The binder, an antibody Fv, covered a patch of beta strands and adjoining loops on a bacterial GXWXG protein, where valine and isoleucine side chains lay among charged residues. All structures were predicted, and every binding outcome was computed from their interfaces rather than measured.

Target sequence: MAIRDIAELKSLRGEELDKIFVEGSLPSHSEIQGFWRGLALPQTSKTPVPSFLEKVFILTGDILWKGKVFVKIDSEFRGVNILTRAKIPAFHFKVVEDRSRFDGNPCLVLKYSVFPNPFLVRTIRDEIRKVGDGVILGLMFFSFFDRLFIPSIYFALQKEL

Starting design: VH: QVQLVQSGAEVKKPGASVKVSCKVSGYDFIFYIHHWVRQAPGKGLEWMGGFLSLMDYRIYAQKFQGRVTMTEDTSTDTAYMELSSLRSEDTAVYYCATTDVGKISTNFMDPWGQGTLVTVSS VL: QSVVTQPPSVSAAPGQKVTISCSGSSSNIGANGVSWYQQLPGTAPKLLIYDNNKRASGIPDRFSGSKSGTSATLGITGLQTGDEADYYCGTYDDSTYETVFGGGTKLTVL

Residues were numbered sequentially along each chain, not by an antibody convention. At the start, heavy-chain Leu54, Met55 and Val101 together covered target Val69, Val71, Ile73 and Val80. Heavy-chain Ile30 lay against target Pro89, Phe31 against target Ile82 and Lys87, and Asp28 formed a salt bridge with that lysine. Heavy-chain Tyr57 and light-chain Tyr97 both met target Asp74.

## Round 1

The heavy-chain swap Y57H, in CDR-H2, was expected to leave affinity about the same. Tyrosine had touched target Ile73 and Asp74 and hydrogen-bonded to the latter, whereas the smaller histidine kept only Ile73. New contacts from heavy-chain Met55 to target Val71 and from light-chain Tyr97 to target Ser75 may have compensated. The starting sequence remained the working design.

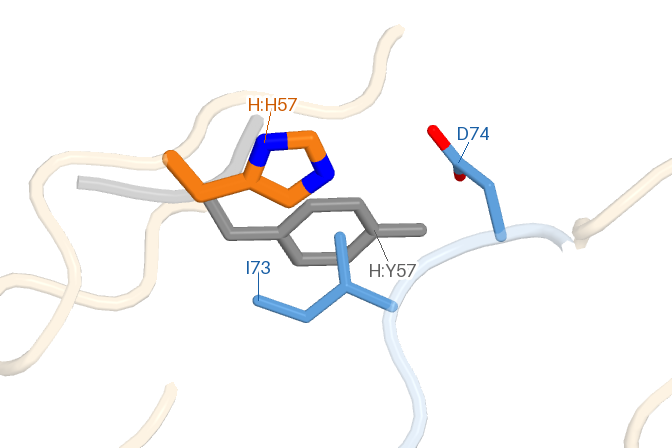
Heavy-chain Y57H is shown beside target Ile73 and Asp74, with the old side chain gray, the new one orange and target residues blue. Each close-up shows one of several predicted models, with close polar atoms joined by dashes; only those that persist from model to model count as bonds in the text.

## Round 2

Heavy-chain L54F (CDR-H2) and light-chain Y97E (CDR-L3) together were predicted to destabilize the complex severely. Leu54 had nestled among target Val69, Val80 and Pro89, and Tyr97 against target Asp74, but the variant could not be placed reliably. Phenylalanine may have been too bulky, or glutamate repelled by the aspartate. Neither swap was kept.

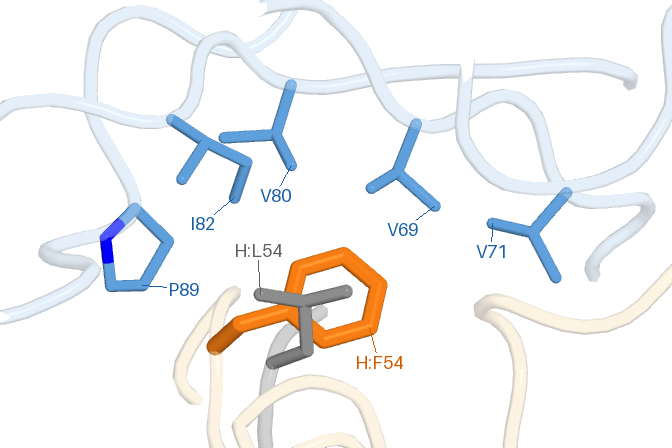
Heavy-chain L54F is shown with target Val69, Val71, Val80, Ile82 and Pro89.

## Round 3

With light-chain N32D, in CDR-L1, affinity was expected to fall sharply. Asn32 had made no consistent target contact, yet adding a negative charge there left the binding mode uncertain. The contacts did not explain this, and asparagine stayed.

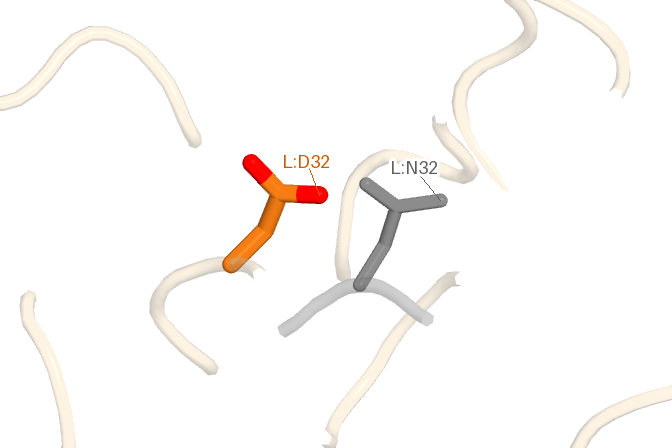
Light-chain N32D is shown, with no target residue near enough to draw.

## Round 4

Three heavy-chain swaps, I30Q in CDR-H1 and K103R and I104Q in CDR-H3, were expected to enhance affinity. Position 30 traded its contact with target Pro89 for a hydrogen bond to the backbone of target Lys87. Arg103 grazed target Gln33 and Gly34, where lysine had made no lasting contact. Ile104 had only brushed target Gln33 and Val71, while Gln104 lay against target Lys159 and hydrogen-bonded to it. Amides plausibly suited these polar margins, although no swap could be credited alone. All three entered the working design.

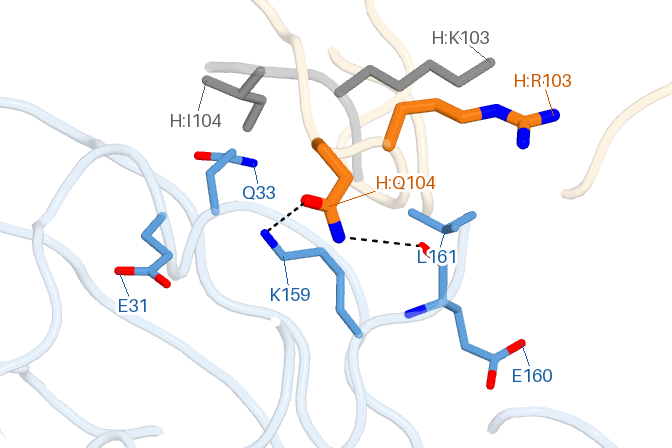
Heavy-chain I104Q and K103R are shown near target Glu31, Gln33, Lys159, Glu160 and Leu161, with the old binder laid onto the new pose.

## Round 5

Combining heavy-chain D28P, L54F and Y57R was predicted to destabilize the complex greatly. Asp28 had only skimmed target Lys87, Leu54 had occupied its hydrophobic site, and Tyr57 had rested on target Ile73. No dependable pose emerged afterward, and the swaps were dropped. L54F had now appeared in two such variants, which cast suspicion on it without isolating it.

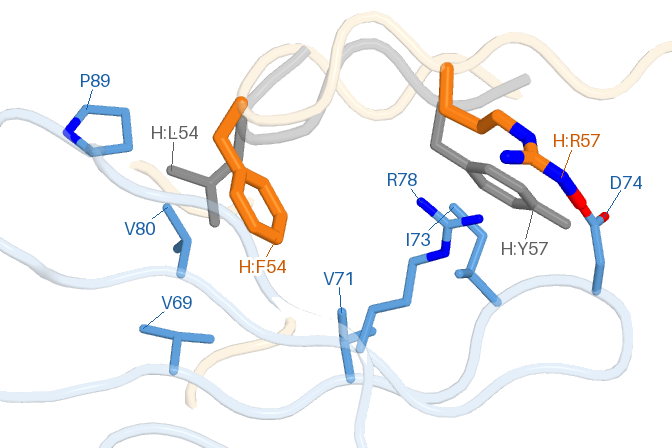
Heavy-chain L54F and Y57R are shown with target Val69, Val71, Ile73, Asp74, Arg78, Val80 and Pro89.

## Round 6

Heavy-chain Y57F was expected to reduce affinity. Phenylalanine kept the contact with target Ile73 and added Arg78, while heavy-chain Ile59 reached target Ile73 and Asp74 and Met55 lost Ile73. Tyr57 had no hydrogen bond to the target in this working design, so a broken bond was not the explanation. Given the earlier tolerance of histidine, a ring with a polar group may have suited this site better. Tyrosine was retained.

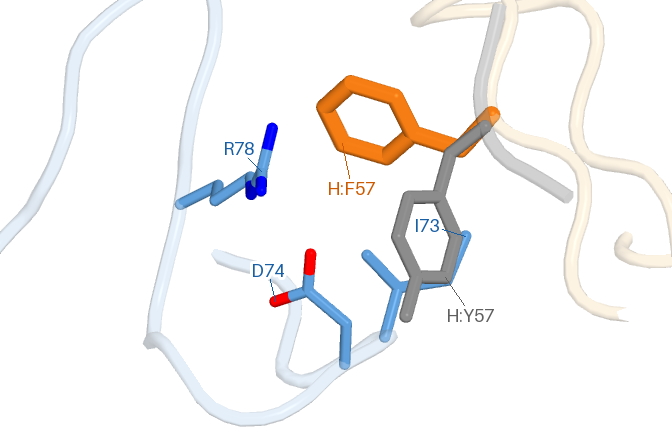
Heavy-chain Y57F is shown beside target Ile73, Asp74 and Arg78.

## Round 7

Affinity was expected to decline with heavy-chain D28G, in CDR-H1. Aspartate had made marginal contact with target Lys87, and glycine made none consistently. Lost charge attraction or a looser loop could have been responsible. The working design kept Asp28.

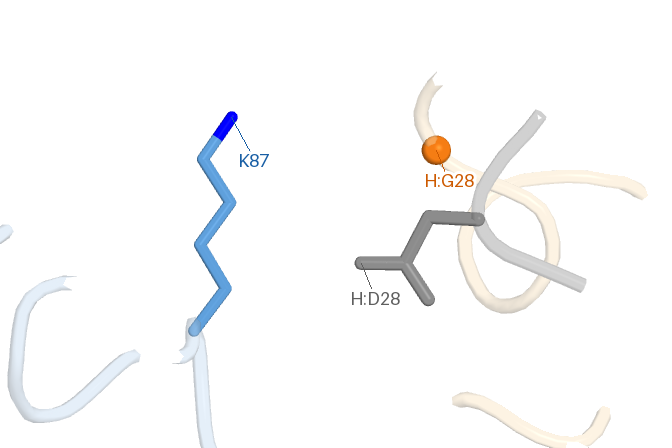
Heavy-chain D28G is shown near target Lys87.

## Round 8

Heavy-chain V101L, in CDR-H3, was predicted to destabilize the complex strongly. Valine had sat against target Val71, with its backbone hydrogen-bonded to target Gln33. Leucine instead touched target Gln33 and Gly34 and took over the backbone pairing with target Phe35 from heavy-chain Gly102. Although heavy-chain Gln104 and Thr106 gained hydrogen bonds, Leu54 shifted from target Val80 toward Ile82, and Met55 lost target Ile73. The longer side chain apparently pushed the loop out of register, and it was not adopted.

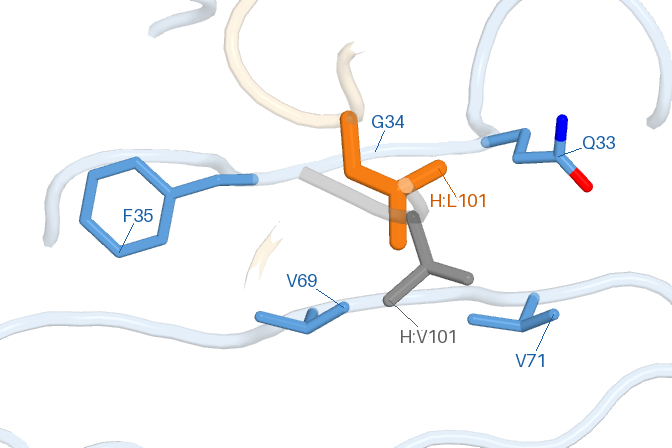
Heavy-chain V101L is shown with target Gln33, Gly34, Phe35, Val69 and Val71.

## Round 9

For heavy-chain F31K, in CDR-H1, a steep reduction in affinity was expected. The ring had covered target Val69, Ile82 and Lys87, whereas the lysine variant had no trustworthy pose. A positive charge was probably ill suited to a hydrophobic site beside another lysine. Phe31 stayed.

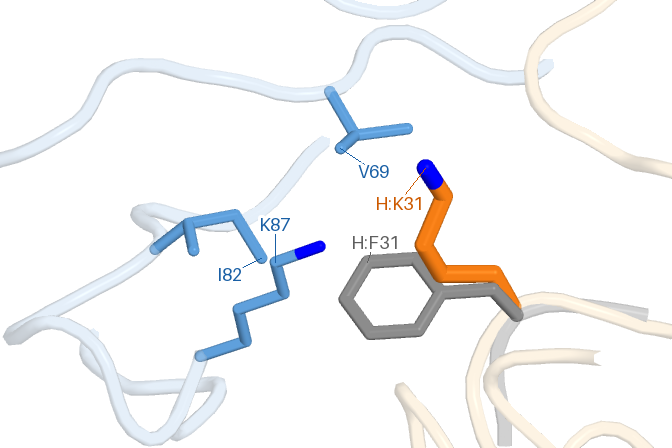
Heavy-chain F31K is shown against target Val69, Ile82 and Lys87.

## Round 10

Heavy-chain G102R and T106I, both in CDR-H3, were predicted to stabilize the complex greatly. Arg102 preserved glycine's backbone hydrogen bond with target Phe35 and also packed against that residue, while Ile106, like threonine, touched target Gln33. Heavy-chain Phe31 lost contact with target Lys87, and Leu54 with target Val69. Added burial at Phe35 and a stiffer loop were plausible reasons for the gain, but the swaps were not separated. Both joined the working design.

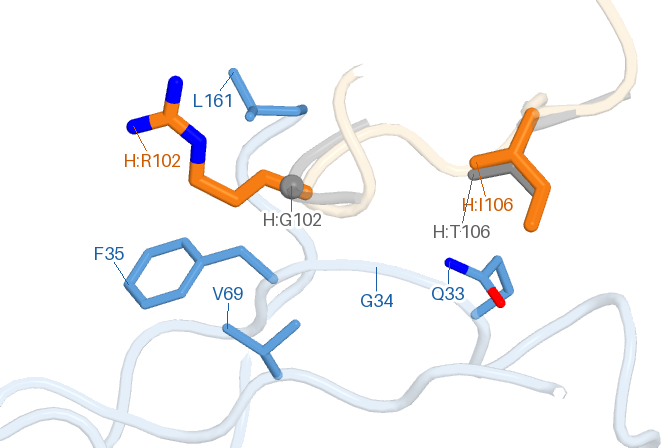
Heavy-chain G102R and T106I are shown with target Gln33, Gly34, Phe35, Val69 and Leu161.

## Round 11

The heavy-chain pair Q30I and I106Y was expected to reduce affinity. Ile30 still touched target Pro89 but could not make glutamine's hydrogen bond to the Lys87 backbone. Tyr106 kept target Gln33 and bonded to the backbone of target Lys72, and heavy-chain Leu52 and Ile59 gained contacts. However, heavy-chain Val101 and Arg103 lost their backbone bonds to target Gln33, and Gln104 its bond to the target Ser30 backbone. These losses may have outweighed the gains, and the pair was discarded.

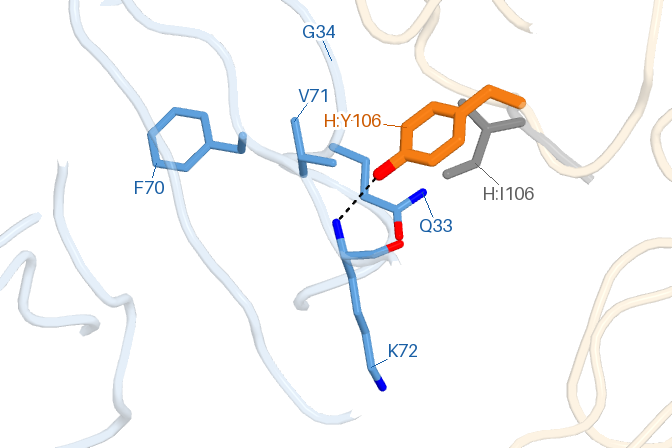
Heavy-chain I106Y is shown with target Gln33, Gly34, Phe70, Val71 and Lys72.

## Round 12

Heavy-chain F31L with R102T was predicted to destabilize the complex substantially. Where phenylalanine had pressed against target Ile82, leucine only grazed Ile82, Lys87 and Pro89. Thr102 kept the backbone bond to target Phe35 but not arginine's packing. Heavy-chain Gln30 also lost target Pro89, and Gln104 its hydrogen bond to target Lys159. Either smaller side chain may have left too little contact, and neither was carried forward.

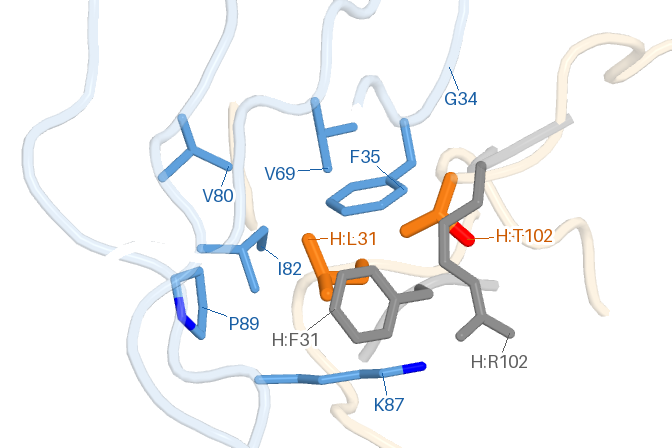
Heavy-chain R102T and F31L are shown with target Gly34, Phe35, Val69, Val80, Ile82, Lys87 and Pro89.

## Round 13

Together, heavy-chain M55S and R103Q were expected to reduce affinity drastically. Met55 had stretched across target Val71, Arg78 and Gly79, and the Arg103 backbone had bonded to target Gln33. The variant could not be positioned with confidence. Serine was probably too short to replace methionine, though the loss of arginine may also have mattered. The working design was unchanged.

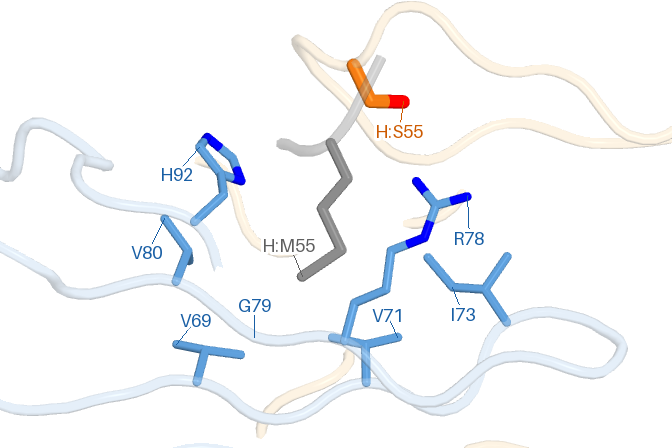
Heavy-chain M55S is shown on the earlier design's pose, with target Val69, Val71, Ile73, Arg78, Gly79, Val80 and His92.

## Round 14

Heavy-chain S53L, in CDR-H2, was expected to enhance affinity. Neither serine nor leucine touched the target consistently, so direct contacts offered no explanation. Leucine may have supported the loop carrying Leu54 and Met55. The swap was kept.

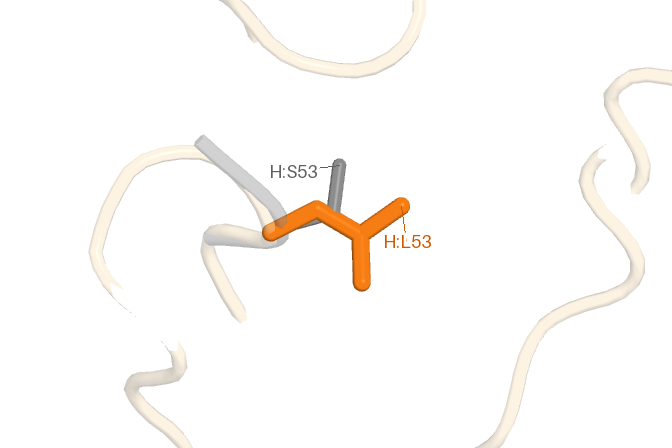
Heavy-chain S53L is shown, with no target residue close enough to draw.

## The resulting design

The best design carried heavy-chain I30Q, S53L, G102R, K103R, I104Q and T106I with the original light chain. Its interface was modelled confidently, and it was predicted to form a far more stable complex than the starting design.

Final design: VH: QVQLVQSGAEVKKPGASVKVSCKVSGYDFQFYIHHWVRQAPGKGLEWMGGFLLLMDYRIYAQKFQGRVTMTEDTSTDTAYMELSSLRSEDTAVYYCATTDVRRQSINFMDPWGQGTLVTVSS VL: QSVVTQPPSVSAAPGQKVTISCSGSSSNIGANGVSWYQQLPGTAPKLLIYDNNKRASGIPDRFSGSKSGTSATLGITGLQTGDEADYYCGTYDDSTYETVFGGGTKLTVL

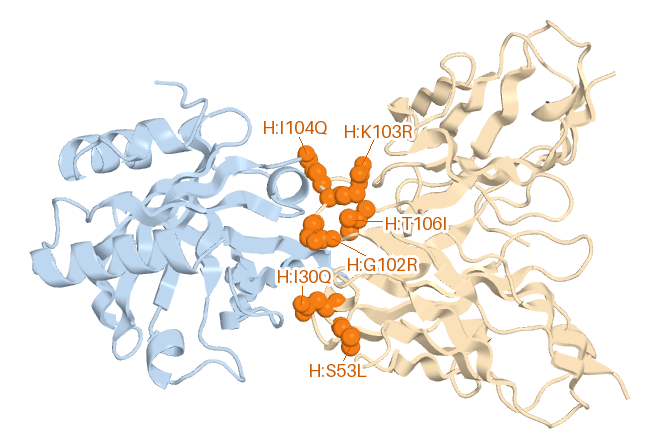
The whole final complex is shown with the target pale blue, the binder pale orange and the side chains that differ from the start as orange spheres.

The predictions favored hydrophobic heavy-chain residues at the center: aromatic Phe31 on target Ile82, Leu54 on target Val80 and Pro89, long Met55 across target Val71, Ile73 and Arg78 to Val80, and compact Val101 on target Val71. In CDR-H3 they favored backbone hydrogen bonds to target Gln33 and Phe35, with long Arg102 against Phe35, aliphatic Ile106 against Gln33 and the Gln104 amide at target Lys159. At the margins, the favored design had heavy-chain Gln30 on target Pro89, heavy-chain Tyr57 and light-chain Tyr97 at target Asp74, and light-chain Asp94 in a salt bridge with target Lys72. Heavy-chain Leu53 was preferred despite lacking steady contact.

The single swaps to avoid were heavy-chain F31K, V101L, Y57F and D28G, and light-chain N32D. Enlarging heavy-chain positions 54 or 106, shortening 55 or 102, and placing an acid at light-chain 97 were also disfavored, though only in combination with other swaps.